The target is the ferredoxin subunit of a non-heme iron oxygenase from Alphaproteobacteria.

Target sequence: MTSTQDEGEWVAVIAAADVPLGAMVPLEIGDLKIAIYNVDDIYLATSNVCTHQFALLTDGWLDGVMVECPLHGGQFDVTDGKAQGGTVTCDLATYPCREVNGLVEIRLTGVSP

Starting antibody Fv, numbered sequentially along each chain: VH: QVQLVQSGAEVKKPGSSVKVSCKASGGTDSNYIISWVRQAPGQGLEWMGWIITRNGNTNYAQKFQGRVIITADESSNTAYMELNSLKSEDTAVYYCAKLDRYYDSSSSSSLTFVLGIWGQGTMVTVSS VL: DIVLTQTPLSLPVSLGDQASISCRSSQSALDSNGNLNLHWYLQKPGQSPKLLIYKASNRASGVPDRFSGSGSGTDFTLKISRVEAEDLGVYFCSQKSLKNRRTFGAGTKLELK

In silico complex, binder last:
Amino acid sequence: MTSTQDEGEWVAVIAAADVPLGAMVPLEIGDLKIAIYNVDDIYLATSNVCTHQFALLTDGWLDGVMVECPLHGGQFDVTDGKAQGGTVTCDLATYPCREVNGLVEIRLTGVSP
Amino acid sequence: QVQLVQSGAEVKKPGSSVKVSCKASGGTDSNYIISWVRQAPGQGLEWMGWIITRNGNTNYAQKFQGRVIITADESSNTAYMELNSLKSEDTAVYYCAKLDRYYDSSSSSSLTFVLGIWGQGTMVTVSS
Amino acid sequence: DIVLTQTPLSLPVSLGDQASISCRSSQSALDSNGNLNLHWYLQKPGQSPKLLIYKASNRASGVPDRFSGSGSGTDFTLKISRVEAEDLGVYFCSQKSLKNRRTFGAGTKLELK
Repeated sequence: MTSTQDEGEWVAVIAAADVPLGAMVPLEIGDLKIAIYNVDDIYLATSNVCTHQFALLTDGWLDGVMVECPLHGGQFDVTDGKAQGGTVTCDLATYPCREVNGLVEIRLTGVSP
Repeated sequence: QVQLVQSGAEVKKPGSSVKVSCKASGGTDSNYIISWVRQAPGQGLEWMGWIITRNGNTNYAQKFQGRVIITADESSNTAYMELNSLKSEDTAVYYCAKLDRYYDSSSSSSLTFVLGIWGQGTMVTVSS
Repeated sequence: DIVLTQTPLSLPVSLGDQASISCRSSQSALDSNGNLNLHWYLQKPGQSPKLLIYKASNRASGVPDRFSGSGSGTDFTLKISRVEAEDLGVYFCSQKSLKNRRTFGAGTKLELK
């Protein structure tokens, strides 16, 4: 429970009910553009900015674990942020993400590739 | 094929804590979703929680909320489960298991995560 | 919390018998996509559990076709058409909640008469 790490605190960012199964939802927190996903009732968070040409991923579509950027069709696996080749070669930043008492929480010090 | 190797058996006193490790090897994935499940002697399986090792996302069973801490060290491909304030009823074999994705490649609606690969188990005995 | 009730708790058999194991859930096993989220595991003596059937009726890799799963709503059945010695052990059903928290049935021990 108690942590002395400098990785930031958990921040409640959206109600879990607002991220239904298969959804992806954009958030902006300060300068960060974040996407929240519900994949098989696992809540996940990545940067919402495609690493190629900086389109927003939530303007594309999610098929299972694969998000496709609307601009040039770059694909990422949202479970680990990994670029799936093609026009994208850099992974998405990911953020720790959990559900507590009906709220999705993230830790804003993200985990980058 | 991924293999999960757990730390060895432990004997603990009531009120203490235990930390069990689970090292993943042999796979090509950079990220794992590791679940912890326990089995008291002669009893069934009891799910404790999971972690996504790359980003630290966790989900805990309500029963263990506040007593269990699941962590991961991505650089060593190792997950940890720490159970605090041990009682005699915490005597059990503790398993780690990897959540595997199962879906029909033609439909995302078939996606689910199941406990596909299990560690060998770690016996934790809590006695005075 | 989801409660899974398995019957019988012990199932004595002779090799070659047909066996049938029930699992009844306190809540529907359907997710919002219409998939059944009920799974079966086998734990052989001295071993870790192994996935047998996923999504009620799908055999995991390497599982012989003498195993079949069926059911809908809250009532599910695992059948073994001809029991072999390697099938002995404890069978568990499992279901996840909408918060991706898992529960297991108490187990059914398949054992020789």

Every structure and effect on binding described here is a computational prediction, plausible perhaps, but never measured.

The first step is heavy-chain I52Y+S108R. Ile52, in CDR-H2, only grazes the target's Ile42, Leu44 and Thr79, while Ser108, in CDR-H3, makes no lasting contact. The pair underperforms the starting design in silico. The variant cannot be placed reliably on the target, so its contacts offer no explanation. Both new side chains are larger and either could crowd the interface. The starting sequence remains the working design.

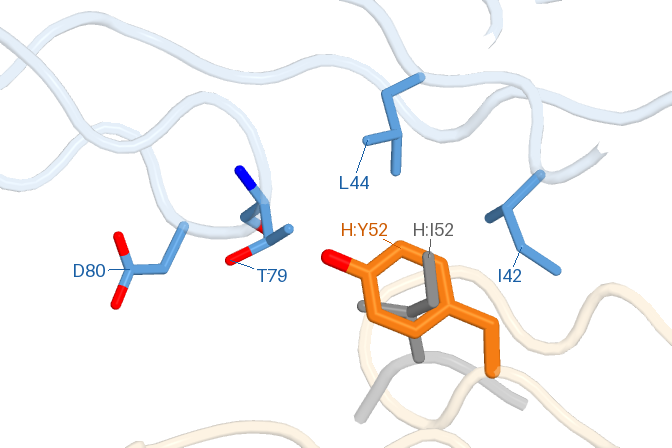
Heavy-chain I52Y near the target's Ile42, Leu44, Thr79 and Asp80, with the old side chain gray, the new one orange and target residues blue. Each close-up shows one of several predicted models, with close polar atoms joined by dashes; only those that persist from model to model count as bonds in the text.

Next comes light-chain N100D. Asn100, in CDR-L3, hydrogen-bonds to the backbone of the target's Asp40 and rests against Ile42. Predicted binding is much weaker, and no dependable pose emerges. Aspartate keeps the shape of asparagine but loses its donor group and brings a negative charge close to the target's Asp40 and Asp41, either of which could be costly. Asn100 stays.

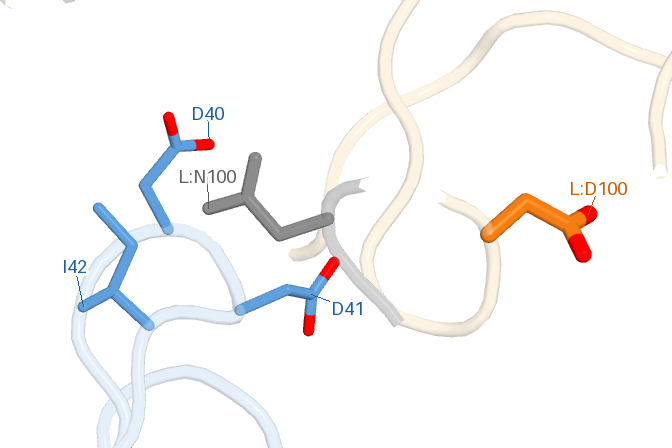
Light-chain N100D laid onto the earlier design's pose, beside the target's Asp40, Asp41 and Ile42.

Heavy-chain F113S changes a CDR-H3 residue that packs against the target's Val39 and Asp40 and hydrogen-bonds to Asp40 through its backbone. The substitution is predicted to destabilize the complex and is dropped. Ser113 hydrogen-bonds to Asp40, but the packing is gone. Elsewhere, light-chain Lys99 gains a backbone hydrogen bond with the target's Asp41, and light-chain Asn33 leaves Leu21. Polar contacts apparently cannot make up for the surface the ring covered.

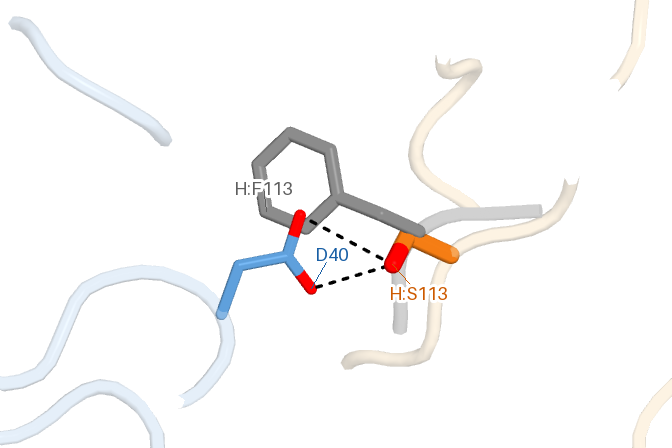
Heavy-chain F113S beside the target's Asp40, with the old binder laid onto the new pose.

Light-chain N100Y returns to the asparagine that touches the target's Asp40 backbone and Ile42. This variant ranks far lower than the working design, again without a trustworthy pose, and is discarded. Tyrosine is uncharged, so repulsion cannot account for both results at this position. The site probably needs a compact amide that can donate a hydrogen bond at just this distance.

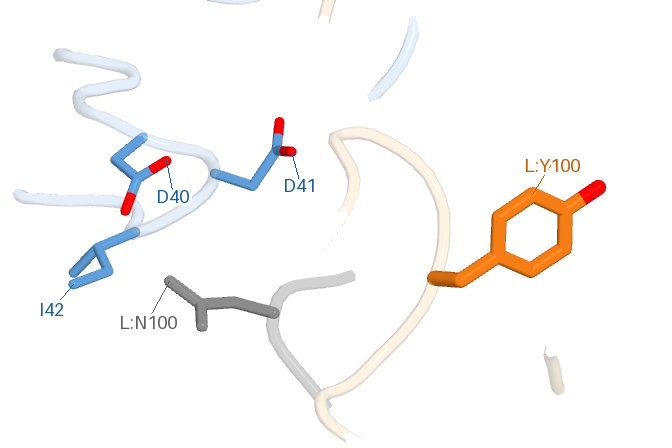
Light-chain N100Y laid onto the earlier design's pose, with the target's Asp40, Asp41 and Ile42.

Light-chain K99E reverses the charge of a CDR-L3 residue that only brushes the target's Glu99. The modelled interaction is essentially unchanged. The new glutamate has no persistent contact, which suggests that this position is loosely engaged and can turn away from a like charge. The working design keeps its lysine.

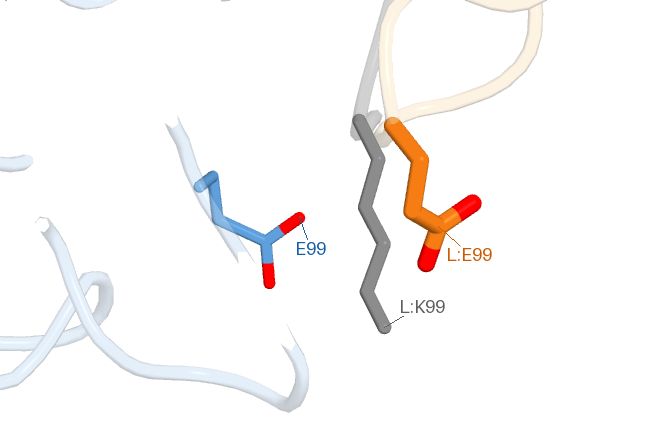
Light-chain K99E near the target's Glu99.

In the same loop, light-chain S97N replaces a serine that has no regular contact with the target. The variant outperforms the working design in silico and takes its place. Asn97 itself only skims the target's Asp41, but heavy-chain Arg101, which already forms a salt bridge with Asp77, gains a hydrogen bond to Thr79. The benefit may be indirect, perhaps through how the loops settle against the target.

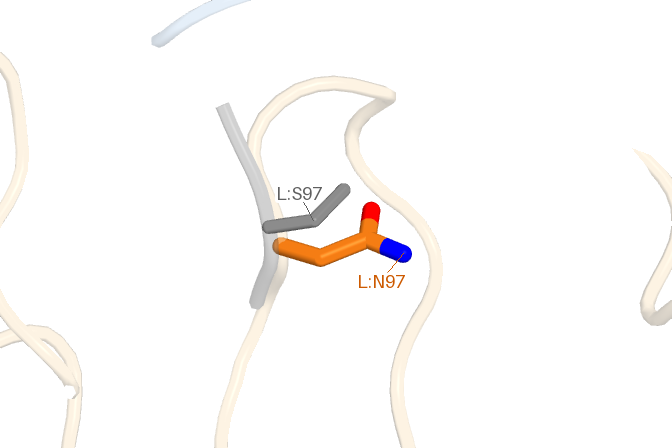
Light-chain S97N, with no target residue close enough to be drawn.

Heavy-chain L111Y alters a CDR-H3 leucine that lies against the target's Val39 and Gly64. The modelled interaction gets weaker, so leucine is retained. Tyr111 makes only glancing contact with the target's Leu21, Gly22 and Leu62, and heavy-chain Arg101 loses its hydrogen bond to Thr79. The longer, rigid ring probably does not fit where leucine sat, showing that a larger side chain need not pack better.

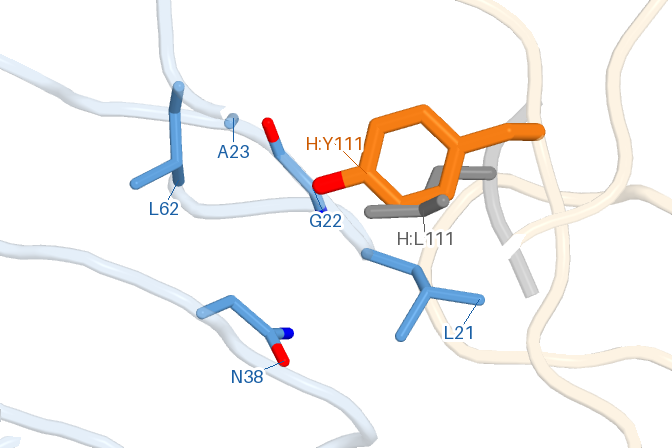
Heavy-chain L111Y among the target's Leu21, Gly22, Ala23, Asn38 and Leu62, with the old binder laid onto the new pose.

The next step is heavy-chain D29A+G56N. Asp29, in CDR-H1, sits near the like charge of the target's Asp80, and Gly56, in CDR-H2, has no steady partner. The pair ranks about level with the working design and is not adopted. Neither new residue engages the target. Removing the repulsion might seem useful, but it may be mild to begin with, or its removal may be offset by the other substitution.

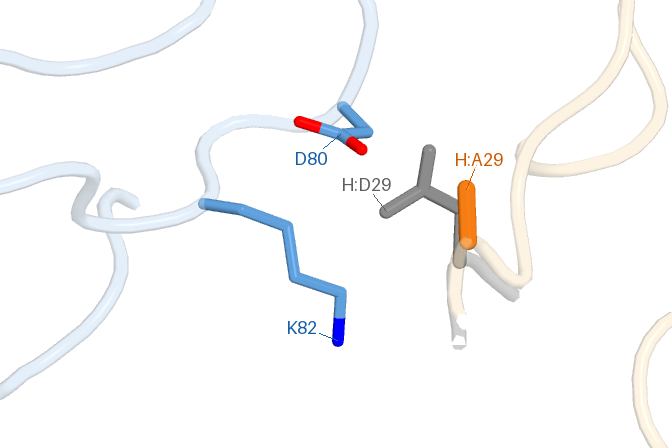
Heavy-chain D29A near the target's Asp80 and Lys82.

Heavy-chain N57T changes a CDR-H2 asparagine that packs against the target's Pro96 and Cys97 and hydrogen-bonds to the Cys97 backbone. Predicted binding is stronger, and Thr57 joins the working design. It keeps the hydrogen bond while giving up the packing, so the contacts alone do not explain the gain. One possibility is that a branched, less flexible side chain pays less to hold its position.

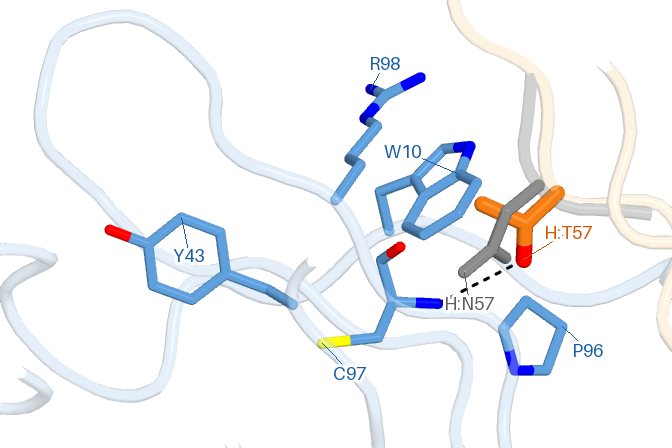
Heavy-chain N57T with the target's Trp10, Tyr43, Pro96, Cys97 and Arg98.

Heavy-chain I33V+S108I follows. Ile33, in CDR-H1, lightly touches the target's Ile42, and Ser108 by now hydrogen-bonds to Asp63. Together they are predicted to destabilize the complex severely, and neither is kept. Neither new residue holds a contact, and heavy-chain Thr112 loses a hydrogen bond to the target's Asp40. Isoleucine cannot replace a hydroxyl as a partner for aspartate, which is a plausible cause, though shortening Ile33 may also contribute.

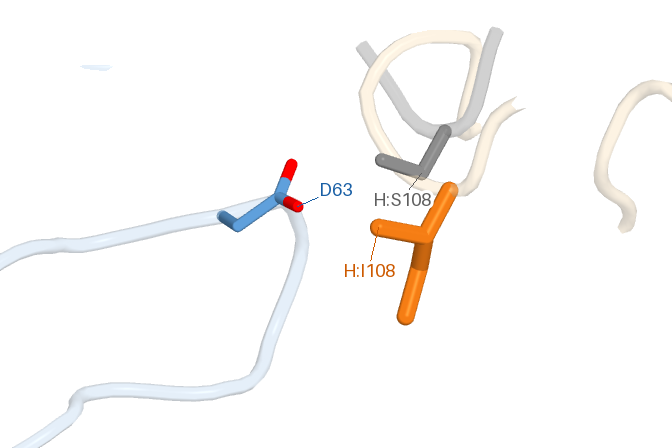
Heavy-chain S108I near the target's Asp63.

The next step combines heavy-chain and light-chain substitutions, N55Y+L98V respectively. Asn55, in CDR-H2, rests on the target's Pro96, while Leu98, in CDR-L3, just reaches Asp41. The pair ranks far higher, and both are carried forward. Tyr55 packs against the target's Thr94, Pro96 and Val111 and hydrogen-bonds to Thr94 and the Thr79 backbone, whereas Val98 remains marginal.

Neighboring heavy-chain contacts shift too. Ser30 gains a hydrogen bond to the target's Asp80, and Thr57 settles against Trp10. Asn31 stops packing on Asp80, Arg54 loses its bond to that residue's backbone, and Thr112 loses its bond to Asp40. A ring with a polar tip suits a patch that mixes nonpolar surface with hydrogen-bond partners, so Tyr55 is the likelier contributor, but neither substitution is tested alone.

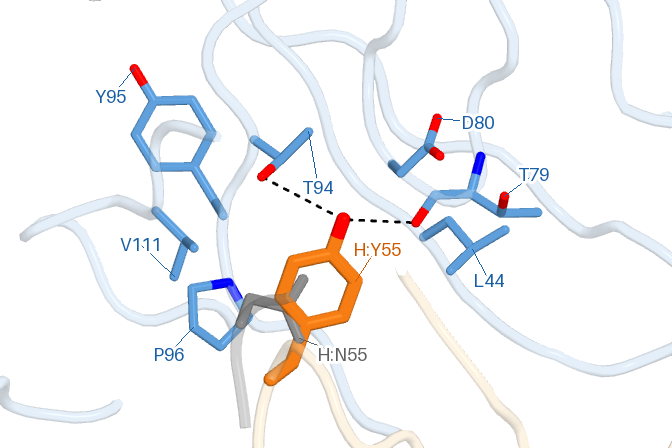
Heavy-chain N55Y among the target's Leu44, Thr79, Asp80, Thr94, Tyr95, Pro96 and Val111.

Heavy-chain R54I+T112I comes next. Arg54, in CDR-H2, lies against the target's Asp80 and Val111, and Thr112, in CDR-H3, has only slight contact with Asp40. The variant underperforms in silico and is set aside. Ile112 packs against Asp40, but Ile54 merely grazes Thr79, and heavy-chain Tyr55 loses its hydrogen bond to Thr94. Arginine's reach and positive charge may suit the area around Asp80 and help position its neighbor.

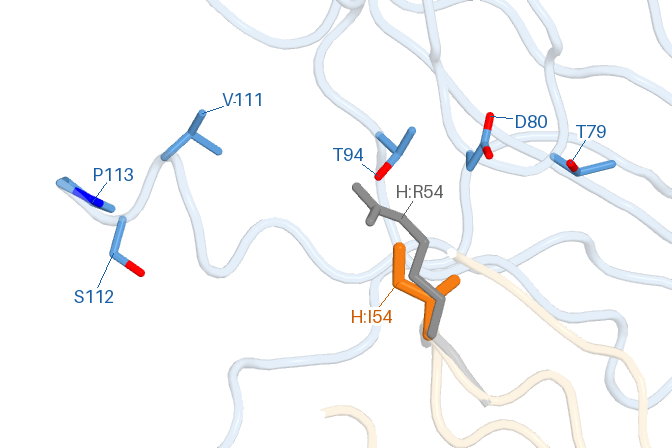
Heavy-chain R54I with the target's Thr79, Asp80, Thr94, Val111, Ser112 and Pro113.

Heavy-chain R54L+R101A replaces that same arginine along with Arg101 of CDR-H3, which packs on the target's Val65, forms a salt bridge with Asp77 and hydrogen-bonds to Thr79. The modelled interaction weakens, so both arginines stay. Ala101 has no stable contact. Leu54 still packs on Asp80, and its backbone and that of heavy-chain Thr53 bond to the target's Gln5. Heavy-chain Tyr55 shifts from Thr79 and Thr94 toward Leu44 and the Ala45 backbone. Either the lost Arg101 contacts or the rearranged CDR-H2 could be responsible.

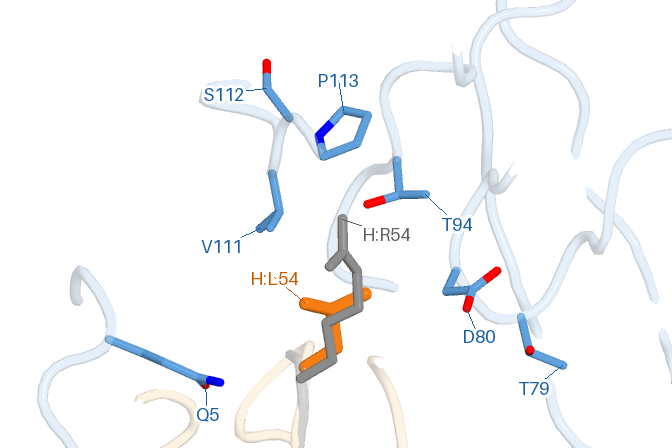
Heavy-chain R54L with the target's Gln5, Thr79, Asp80, Thr94, Val111, Ser112 and Pro113.

Heavy-chain T112I is then tried alone, replacing the threonine that skims the target's Asp40. Predicted binding hardly moves, and the working design stands. Ile112 again packs against Asp40, evidently for little return. This suggests that R54I caused the decline when the two were combined.

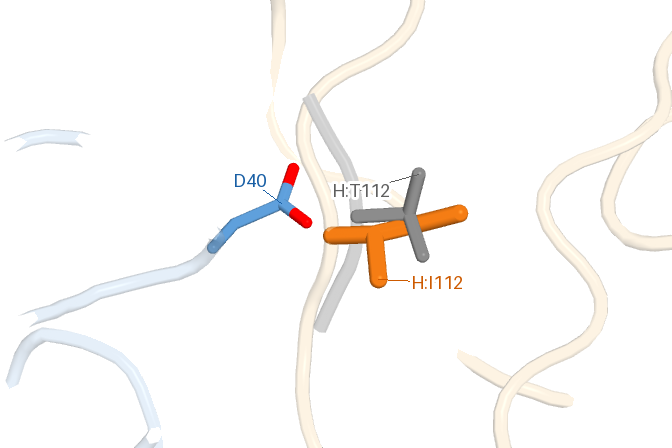
Heavy-chain T112I beside the target's Asp40.

The best design overall carries heavy-chain N55Y+N57T and light-chain S97N+L98V. It ranks far higher than the start, and its interface is predicted with confidence.

Final sequence: VH: QVQLVQSGAEVKKPGSSVKVSCKASGGTDSNYIISWVRQAPGQGLEWMGWIITRYGTTNYAQKFQGRVIITADESSNTAYMELNSLKSEDTAVYYCAKLDRYYDSSSSSSLTFVLGIWGQGTMVTVSS VL: DIVLTQTPLSLPVSLGDQASISCRSSQSALDSNGNLNLHWYLQKPGQSPKLLIYKASNRASGVPDRFSGSGSGTDFTLKISRVEAEDLGVYFCSQKNVKNRRTFGAGTKLELK

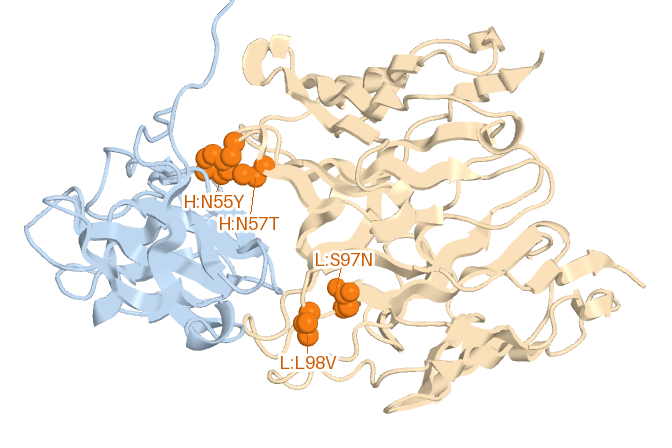
The whole final complex, with the target pale blue, the binder pale orange and side chains that differ from the start as orange spheres.

Around the target's Thr79, Asp80, Thr94 and Pro96, the predictions favor an aromatic ring with a hydrogen-bonding tip at heavy-chain position 55, supported by the long, basic Arg54 and a small hydroxyl side chain at position 57. Heavy-chain Arg101 complements the target's Asp77 and Thr79, though its contribution is never isolated. Around the target's Val39 to Ile42, they favor an aromatic at heavy-chain 113 and a compact, neutral donor at light-chain 100. Light-chain Lys96, never varied, pairs with the acidic Asp40 and Asp41. Leucine is preferred at heavy-chain 111, against the target's Gly64, and asparagine at light-chain 97, for reasons that seem indirect.

The predictions argue against acid or bulk at light-chain 100, serine at heavy-chain 113, tyrosine at heavy-chain 111 and shorter nonpolar residues at heavy-chain 54. Enlarging heavy-chain Ser108 is also suspect, although it is only tried in pairs. Heavy-chain 112 and light-chain 99 appear tolerant, even though Lys99 forms a salt bridge with the target's Glu99 in the final model.